Interviewer: What surface of the target does the binder cover?

Designer: A mostly helical patch on a bacterial dienelactone hydrolase domain-containing protein, with neighbouring loops. It mixes acidic side chains with small and hydrophobic ones. All structures and binding effects discussed here are computed predictions, not experimental findings.

Interviewer: The target sequence is: MNLVLITDIFGITSGLLEISKQLNAQIIDPYAGVEMHFNDEASAYAYFSENIGLDCYLEILSAKFESLNSATIAIGFSIGASVLWRYAAADTDGKLQRGYCFYGSQIRNYLQLVPNFPLQLILPKFEQHFSVAQLADDLAECKNLTIVKTGSLHGFMNRCSVNYDRQACQKQLQQLQAKYC

The starting design, a 92-residue minibinder, is: NPFITPEELEEAKRKAEELENAGKSPEAKELAARIREALDNPDDGMLDRLRSALREIFAASDRLEVPFVPAAMALYRVLQPAFARLERRRRQ

Predicted complex (target, then binder):
């Protein structure tokens, strides 16, 4: 099974490269494969917002996915989960078998979309700017969607995040390994 | 072309020149030339040809030179409103 990681705004980091090795997964990032080494989330967000944007990242994702040769599992984090959500509603290719959207907060701006393949939405315990419970309720009837509520915070899978949780991260990775590796 | 404003077209031409200057490899030069040709022929298919070329750059981004892909992203951001207008018309 081909596994693909879709990065958050930090792009490729040493922590993500370790996850890539653990899952034997490819990486899609918004920075042309360059390790950016952002010092903090604010710097990464400013750079992404000024130079890339959600629509451009979706275009990058779409272009990469059009060249897939085999059945694929897609795993997106934060903004990467949000572009995966948007891509899934437009996908007609049939290569993507399932997607995992970790704490994709921008999904709240695209609630009318319906994924064309099974997606699991992994929600954090809390989001600063909106109700996670309301988001889950708004999506309760969405076809192809499974919602998993966690006790973890936004960014718990990313070593660069202040909310990184090593045990919760490893639990998620072990479940993915058991299923696909 | 009814979906791109004259201001957007002129800015796209400036970004395409920057893109062309950033491309050193044969693949980058070919992709930049396709973009210039599309902008020089602003018929009904121009935006489709531009989007197709930009998608090829993005698909190949891990093998293209570092300054070329950001230049393509800057061009995409100029063209994004025109792409959105075209898509809205096609959904109606």

How do they meet?

Designer: Mainly through the binder's third and fourth helices, which lie across the target's helix from Asp55 to Glu66 and reach its loop residue Ala32. Each trial edits the working design, meaning the best so far.

Interviewer: Start with Ala74Pro, in the binder's fourth helix, where the alanine has no steady target contact.

Designer: It underperforms in silico by a large margin and is dropped. The proline makes no steady contact either, though binder Pro70 now meets target Ala32. Proline cannot donate a backbone hydrogen bond, so it probably distorts a helix carrying several interface residues.

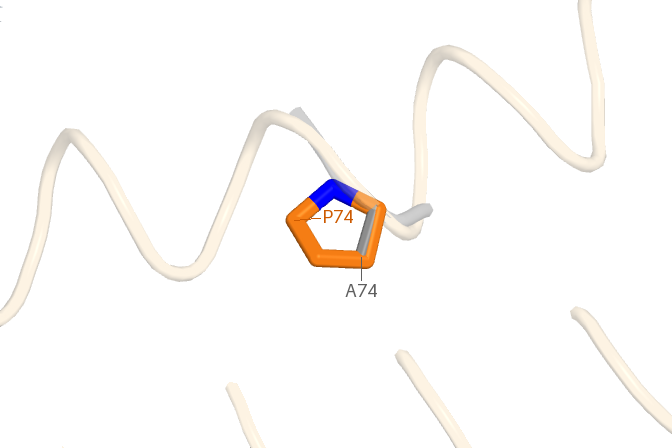
Ala74Pro, with no target residue near enough to draw; close-ups show the old side chain in gray, the new in orange and target residues in blue. Each close-up shows one of several predicted models, with close polar atoms joined by dashes; the description keeps to bonds found in a majority of the models.

Interviewer: What about Val69Leu with Tyr76Pro, in the same helix? The valine touches target Ala32, and the tyrosine lies against Asp55, Cys56 and Glu59.

Designer: The pair is predicted to be strongly deleterious, and the binder has no reliable placement. Replacing a broad ring with a helix breaker is the likelier cause, but the edits are not separated.

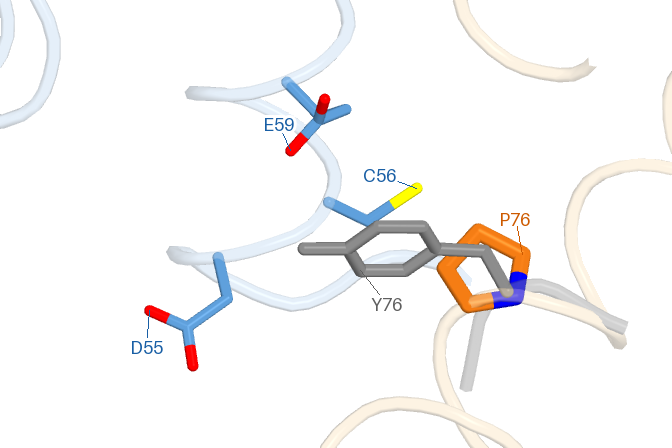
Tyr76Pro laid onto the earlier design's pose, beside target Asp55, Cys56 and Glu59.

Interviewer: And Phe58Leu? This third-helix ring rests against target Glu59 and Ile60.

Designer: The variant underperforms badly in silico, and its position on the target becomes uncertain. Leucine is hydrophobic too, but smaller and not flat, so it may fill this spot less well.

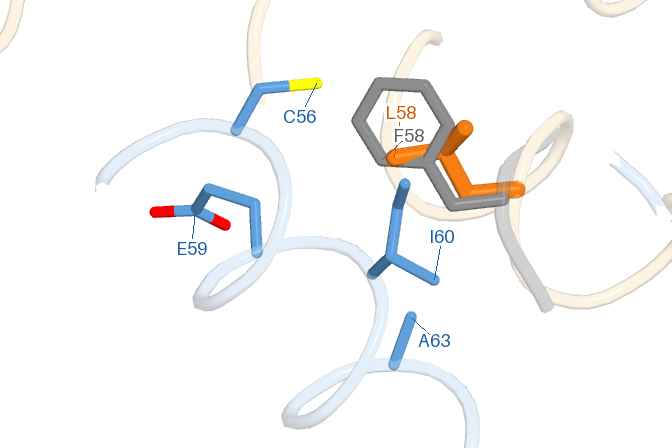
Phe58Leu with target Cys56, Glu59, Ile60 and Ala63.

Interviewer: Next come Pro6Gly and Ala59Lys. The proline, in the first helix, has no steady target contact; the alanine, in the third, touches target Ala63.

Designer: Together they outperform the starting design in silico and become the working design. Gly6 stays out of contact, while Lys59 keeps Ala63 and adds a salt bridge to target Glu66. A long, positive side chain plausibly suits that acidic neighbourhood, though the glycine may also contribute.

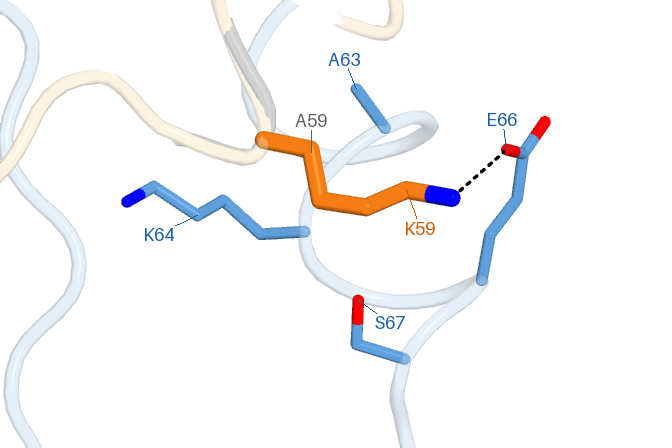
Ala59Lys with target Ala63, Lys64, Glu66 and Ser67.

Interviewer: How about Arg55Leu with Gln80Asn? Binder Arg55 touches target Ala63 and forms salt bridges with Glu59 and Glu66, while Gln80, in the fourth helix, hydrogen-bonds to target Asp55.

Designer: That is predicted to be highly deleterious, with no dependable docking. Leucine cannot pair with the acids, and asparagine has less reach than glutamine. Either could be responsible.

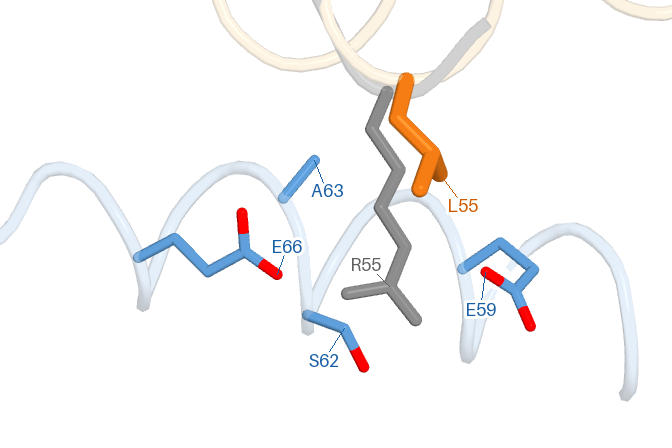
Arg55Leu with target Glu59, Ser62, Ala63 and Glu66.

Interviewer: Take Ser61Lys with Tyr76Met. The serine, in a binder loop, touches target Ala32 and hydrogen-bonds to Lys64. The tyrosine covers Asp55, Cys56 and Glu59, and now also hydrogen-bonds to Glu59.

Designer: This falls far short of the working design in silico, and the complex cannot be placed with confidence. The new lysine may repel target Lys64, and methionine lacks the ring's breadth. Their shares are unknown.

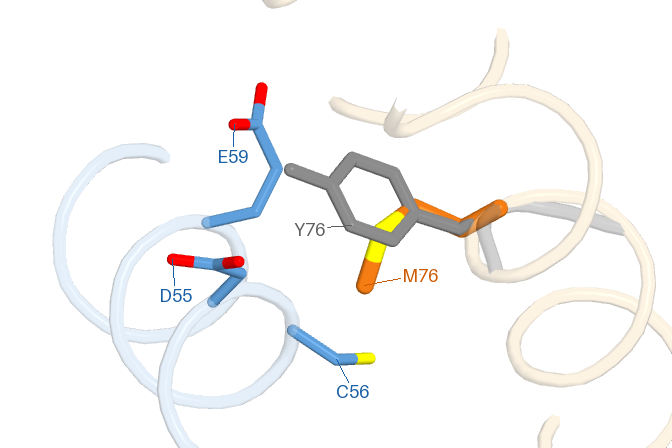
Tyr76Met laid onto the earlier design's pose, beside target Asp55, Cys56 and Glu59.

Interviewer: What happens with Met73Ser? That fourth-helix methionine contacts target Ile52 and Cys56.

Designer: It is predicted to be neutral, so the methionine stays. Serine only grazes target Asn51, Ile52 and Cys56, and binder Tyr76 loses its hydrogen bond to Glu59. Apparently neither that bond nor bulk at position 73 matters much here.

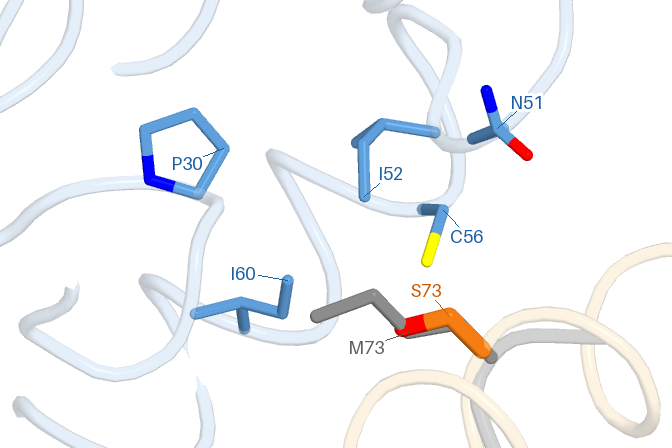
Met73Ser with target Pro30, Asn51, Ile52, Cys56 and Ile60.

Interviewer: Phe58Tyr adds a hydroxyl to the ring against target Glu59 and Ile60. How does it fare?

Designer: It underperforms severely in silico, leaving no trustworthy binding arrangement. The hydroxyl may crowd the site or be buried without a partner. Taken with the leucine result, this suggests a close fit around phenylalanine.

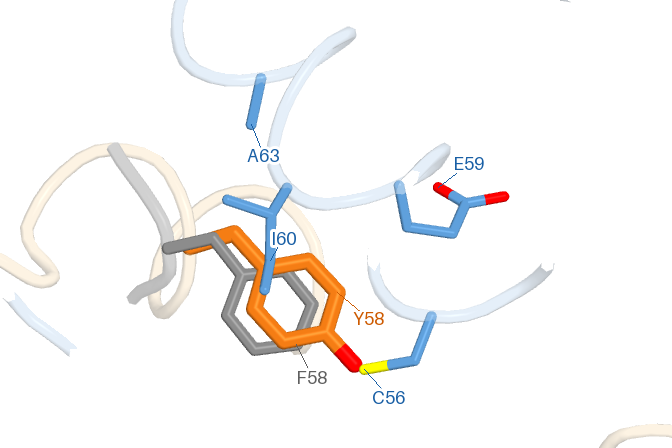
Phe58Tyr with target Cys56, Glu59, Ile60 and Ala63.

Interviewer: And Tyr76Leu alone, replacing the ring that spans target Asp55, Cys56 and Glu59?

Designer: The predicted effect is strongly deleterious. Leucine touches Cys56 and Glu59 but loses Asp55 and the hydrogen bond. Binder Arg55 and Phe58 stop packing against Glu59, and Ser61 leaves Ala32, although Phe58's backbone gains a hydrogen bond to target Lys64. The tyrosine ring seems to help seat the whole interface.

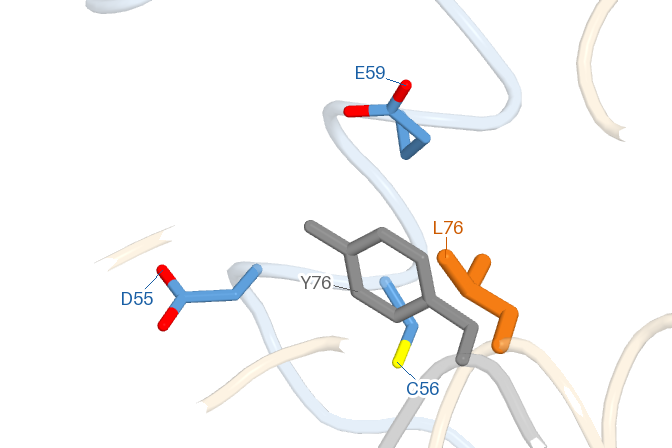
Tyr76Leu with target Asp55, Cys56 and Glu59.

Interviewer: Consider Arg77Lys, in the fourth helix. The arginine hydrogen-bonds to the backbone of target Ser49 and Ile52 and lies against Asn51 and Ile52.

Designer: It underperforms in silico, plainly though less drastically. Lysine bonds to the backbone of target Glu50 instead and loses the packing; a new salt bridge between binder Asp62 and target Lys64 does not compensate. Charge alone seems insufficient, since arginine's flat, branched tip can both pack and reach several backbone oxygens.

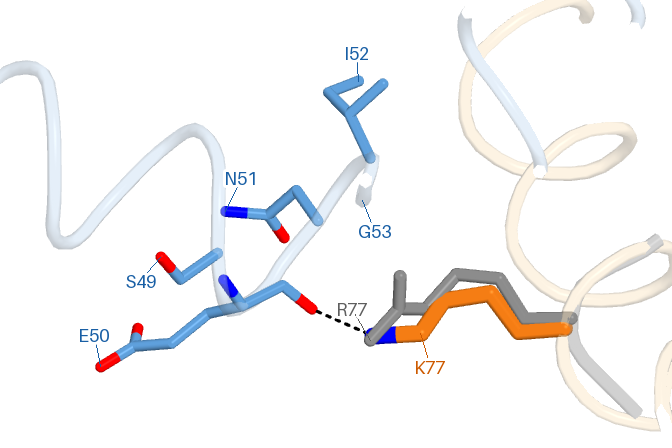
Arg77Lys with target Ser49, Glu50, Asn51, Ile52 and Gly53.

Interviewer: What of Lys59Tyr with Val69Trp? The lysine touches target Ala63 and pairs with Glu66, and the valine meets Ala32.

Designer: They are predicted to be deleterious by a wide margin. Tyr59 shifts to target Lys64 and Ser67, with a backbone hydrogen bond to Lys64, and Trp69 reaches Ile60 as well as Ala32. Meanwhile binder Ser61 and Tyr76 lose their hydrogen bonds, and Arg77 stops packing against Ile52. The added bulk may displace the binder, but neither edit can be singled out.

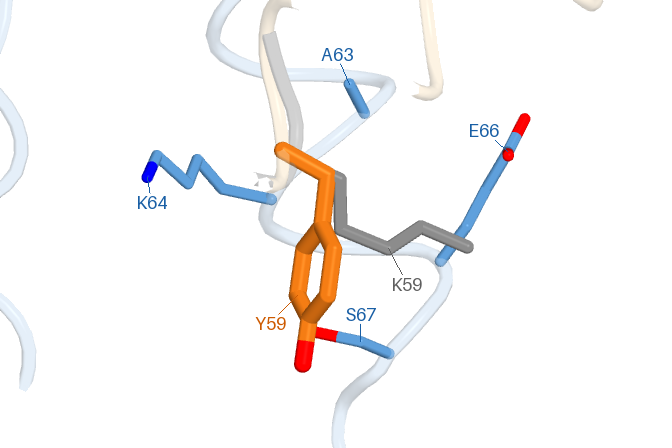
Lys59Tyr with target Ala63, Lys64, Glu66 and Ser67.

Interviewer: Then Pro70Met, at a fourth-helix position with no steady target contact?

Designer: It is predicted to be beneficial and joins the working design. Met70 lies against target Tyr31 and binder Met73 gains Ile60, while Arg55 gives up Ala63 and Ser61 gives up Ala32. A flexible hydrophobic chain suits an aromatic neighbour, and removing proline may also steady the helix.

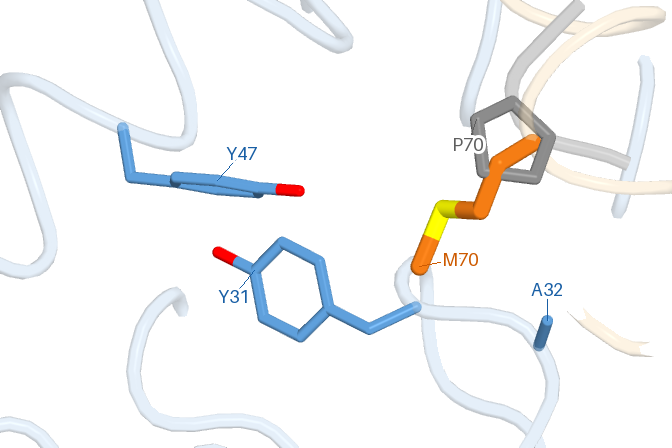
Pro70Met with target Tyr31, Ala32 and Tyr47.

Interviewer: How does Lys59Arg compare? The lysine rests against target Ala63 and Glu66, with a salt bridge to the latter.

Designer: It comes out neutral in silico, and lysine is retained. Arg59 touches target Ala63 and Ser67 without the salt bridge, and binder Arg55 regains Ala63. That particular bridge therefore looks dispensable, perhaps because the other contacts offset it.

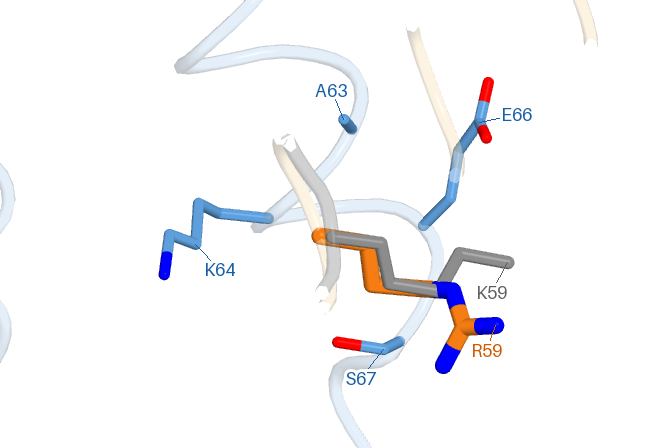
Lys59Arg with target Ala63, Lys64, Glu66 and Ser67.

Interviewer: What about Arg51Tyr with Arg55Gln, in the third helix? Both arginines form salt bridges with target Glu59, and Arg55 also pairs with Glu66 and touches Ser62.

Designer: The pair underperforms in silico and is set aside. Both replacements hydrogen-bond to Glu59, and Tyr51 also lies against it; Gln55 touches target Ala63, and binder Lys59 gains Ser67. Neutral hydrogen bonds seem a poorer match for these acids than charge pairs, though the loss cannot be divided between the edits.

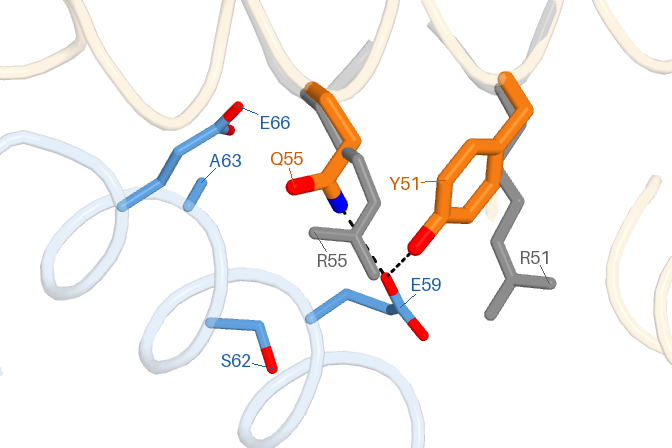
Arg55Gln and Arg51Tyr with target Glu59, Ser62, Ala63 and Glu66.

Interviewer: And Phe58Leu with Arg77His? The phenylalanine touches target Glu59 and Ile60. The arginine now bonds to the backbone of Ser49, Glu50 and Ile52, and lies against Asn51 and Ile52.

Designer: The combination is predicted to be deleterious, plainly so. Yet Leu58 and His77 keep those contacts, and the histidine also packs against Glu50. Binder Arg51 and Arg55 stop packing against Glu59, with Arg55 gaining hydrogen bonds to Ser62 and contact with Ala63. The contacts do not clearly explain the loss, but leucine at 58 evidently does not always unseat the binder.

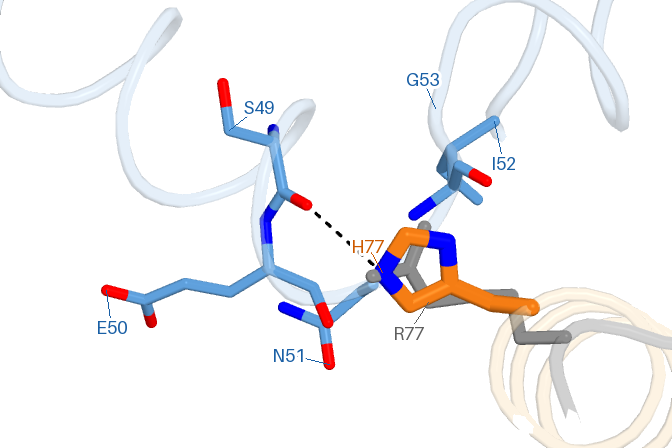
Arg77His with target Ser49, Glu50, Asn51, Ile52 and Gly53.

Interviewer: Which design is best overall?

Designer: The one carrying Pro6Gly, Ala59Lys and Pro70Met. It far outperforms the start in silico, with a confidently predicted interface: NPFITGEELEEAKRKAEELENAGKSPEAKELAARIREALDNPDDGMLDRLRSALREIFKASDRLEVPFVMAAMALYRVLQPAFARLERRRRQ

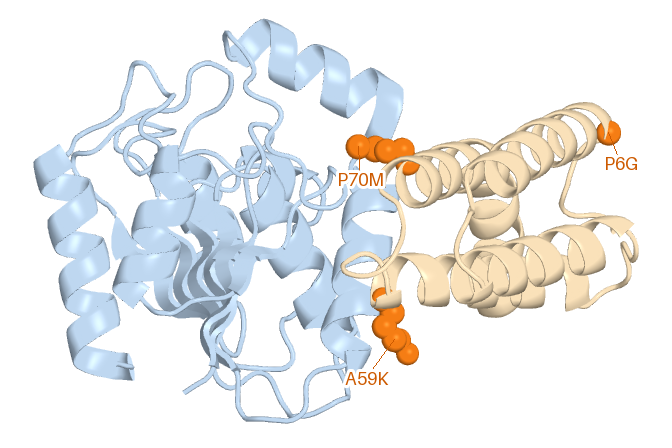
The final complex, with the target in pale blue, the binder in pale orange and the changed side chains as orange spheres.

Interviewer: So what does this target want from a binder?

Designer: The predictions favor phenylalanine at binder position 58, against target Glu59 and Ile60, and tyrosine at 76, across Asp55, Cys56 and Glu59. They favor arginine at 77 for the backbone around target Ser49 to Ile52, and methionine at 70 beside Tyr31. Facing target Glu59 and Glu66, they favor positive charge: arginines at 51 and 55, judged only in paired edits, and lysine or arginine at 59. Binder Ser61, Val69 and Gln80 look worth keeping, though none is tested alone, while position 73 tolerates serine. They disfavor new prolines in the fourth helix, smaller substitutes for the interface rings, a hydroxyl on the ring at 58, and bulky aromatics at 59 and 69 together.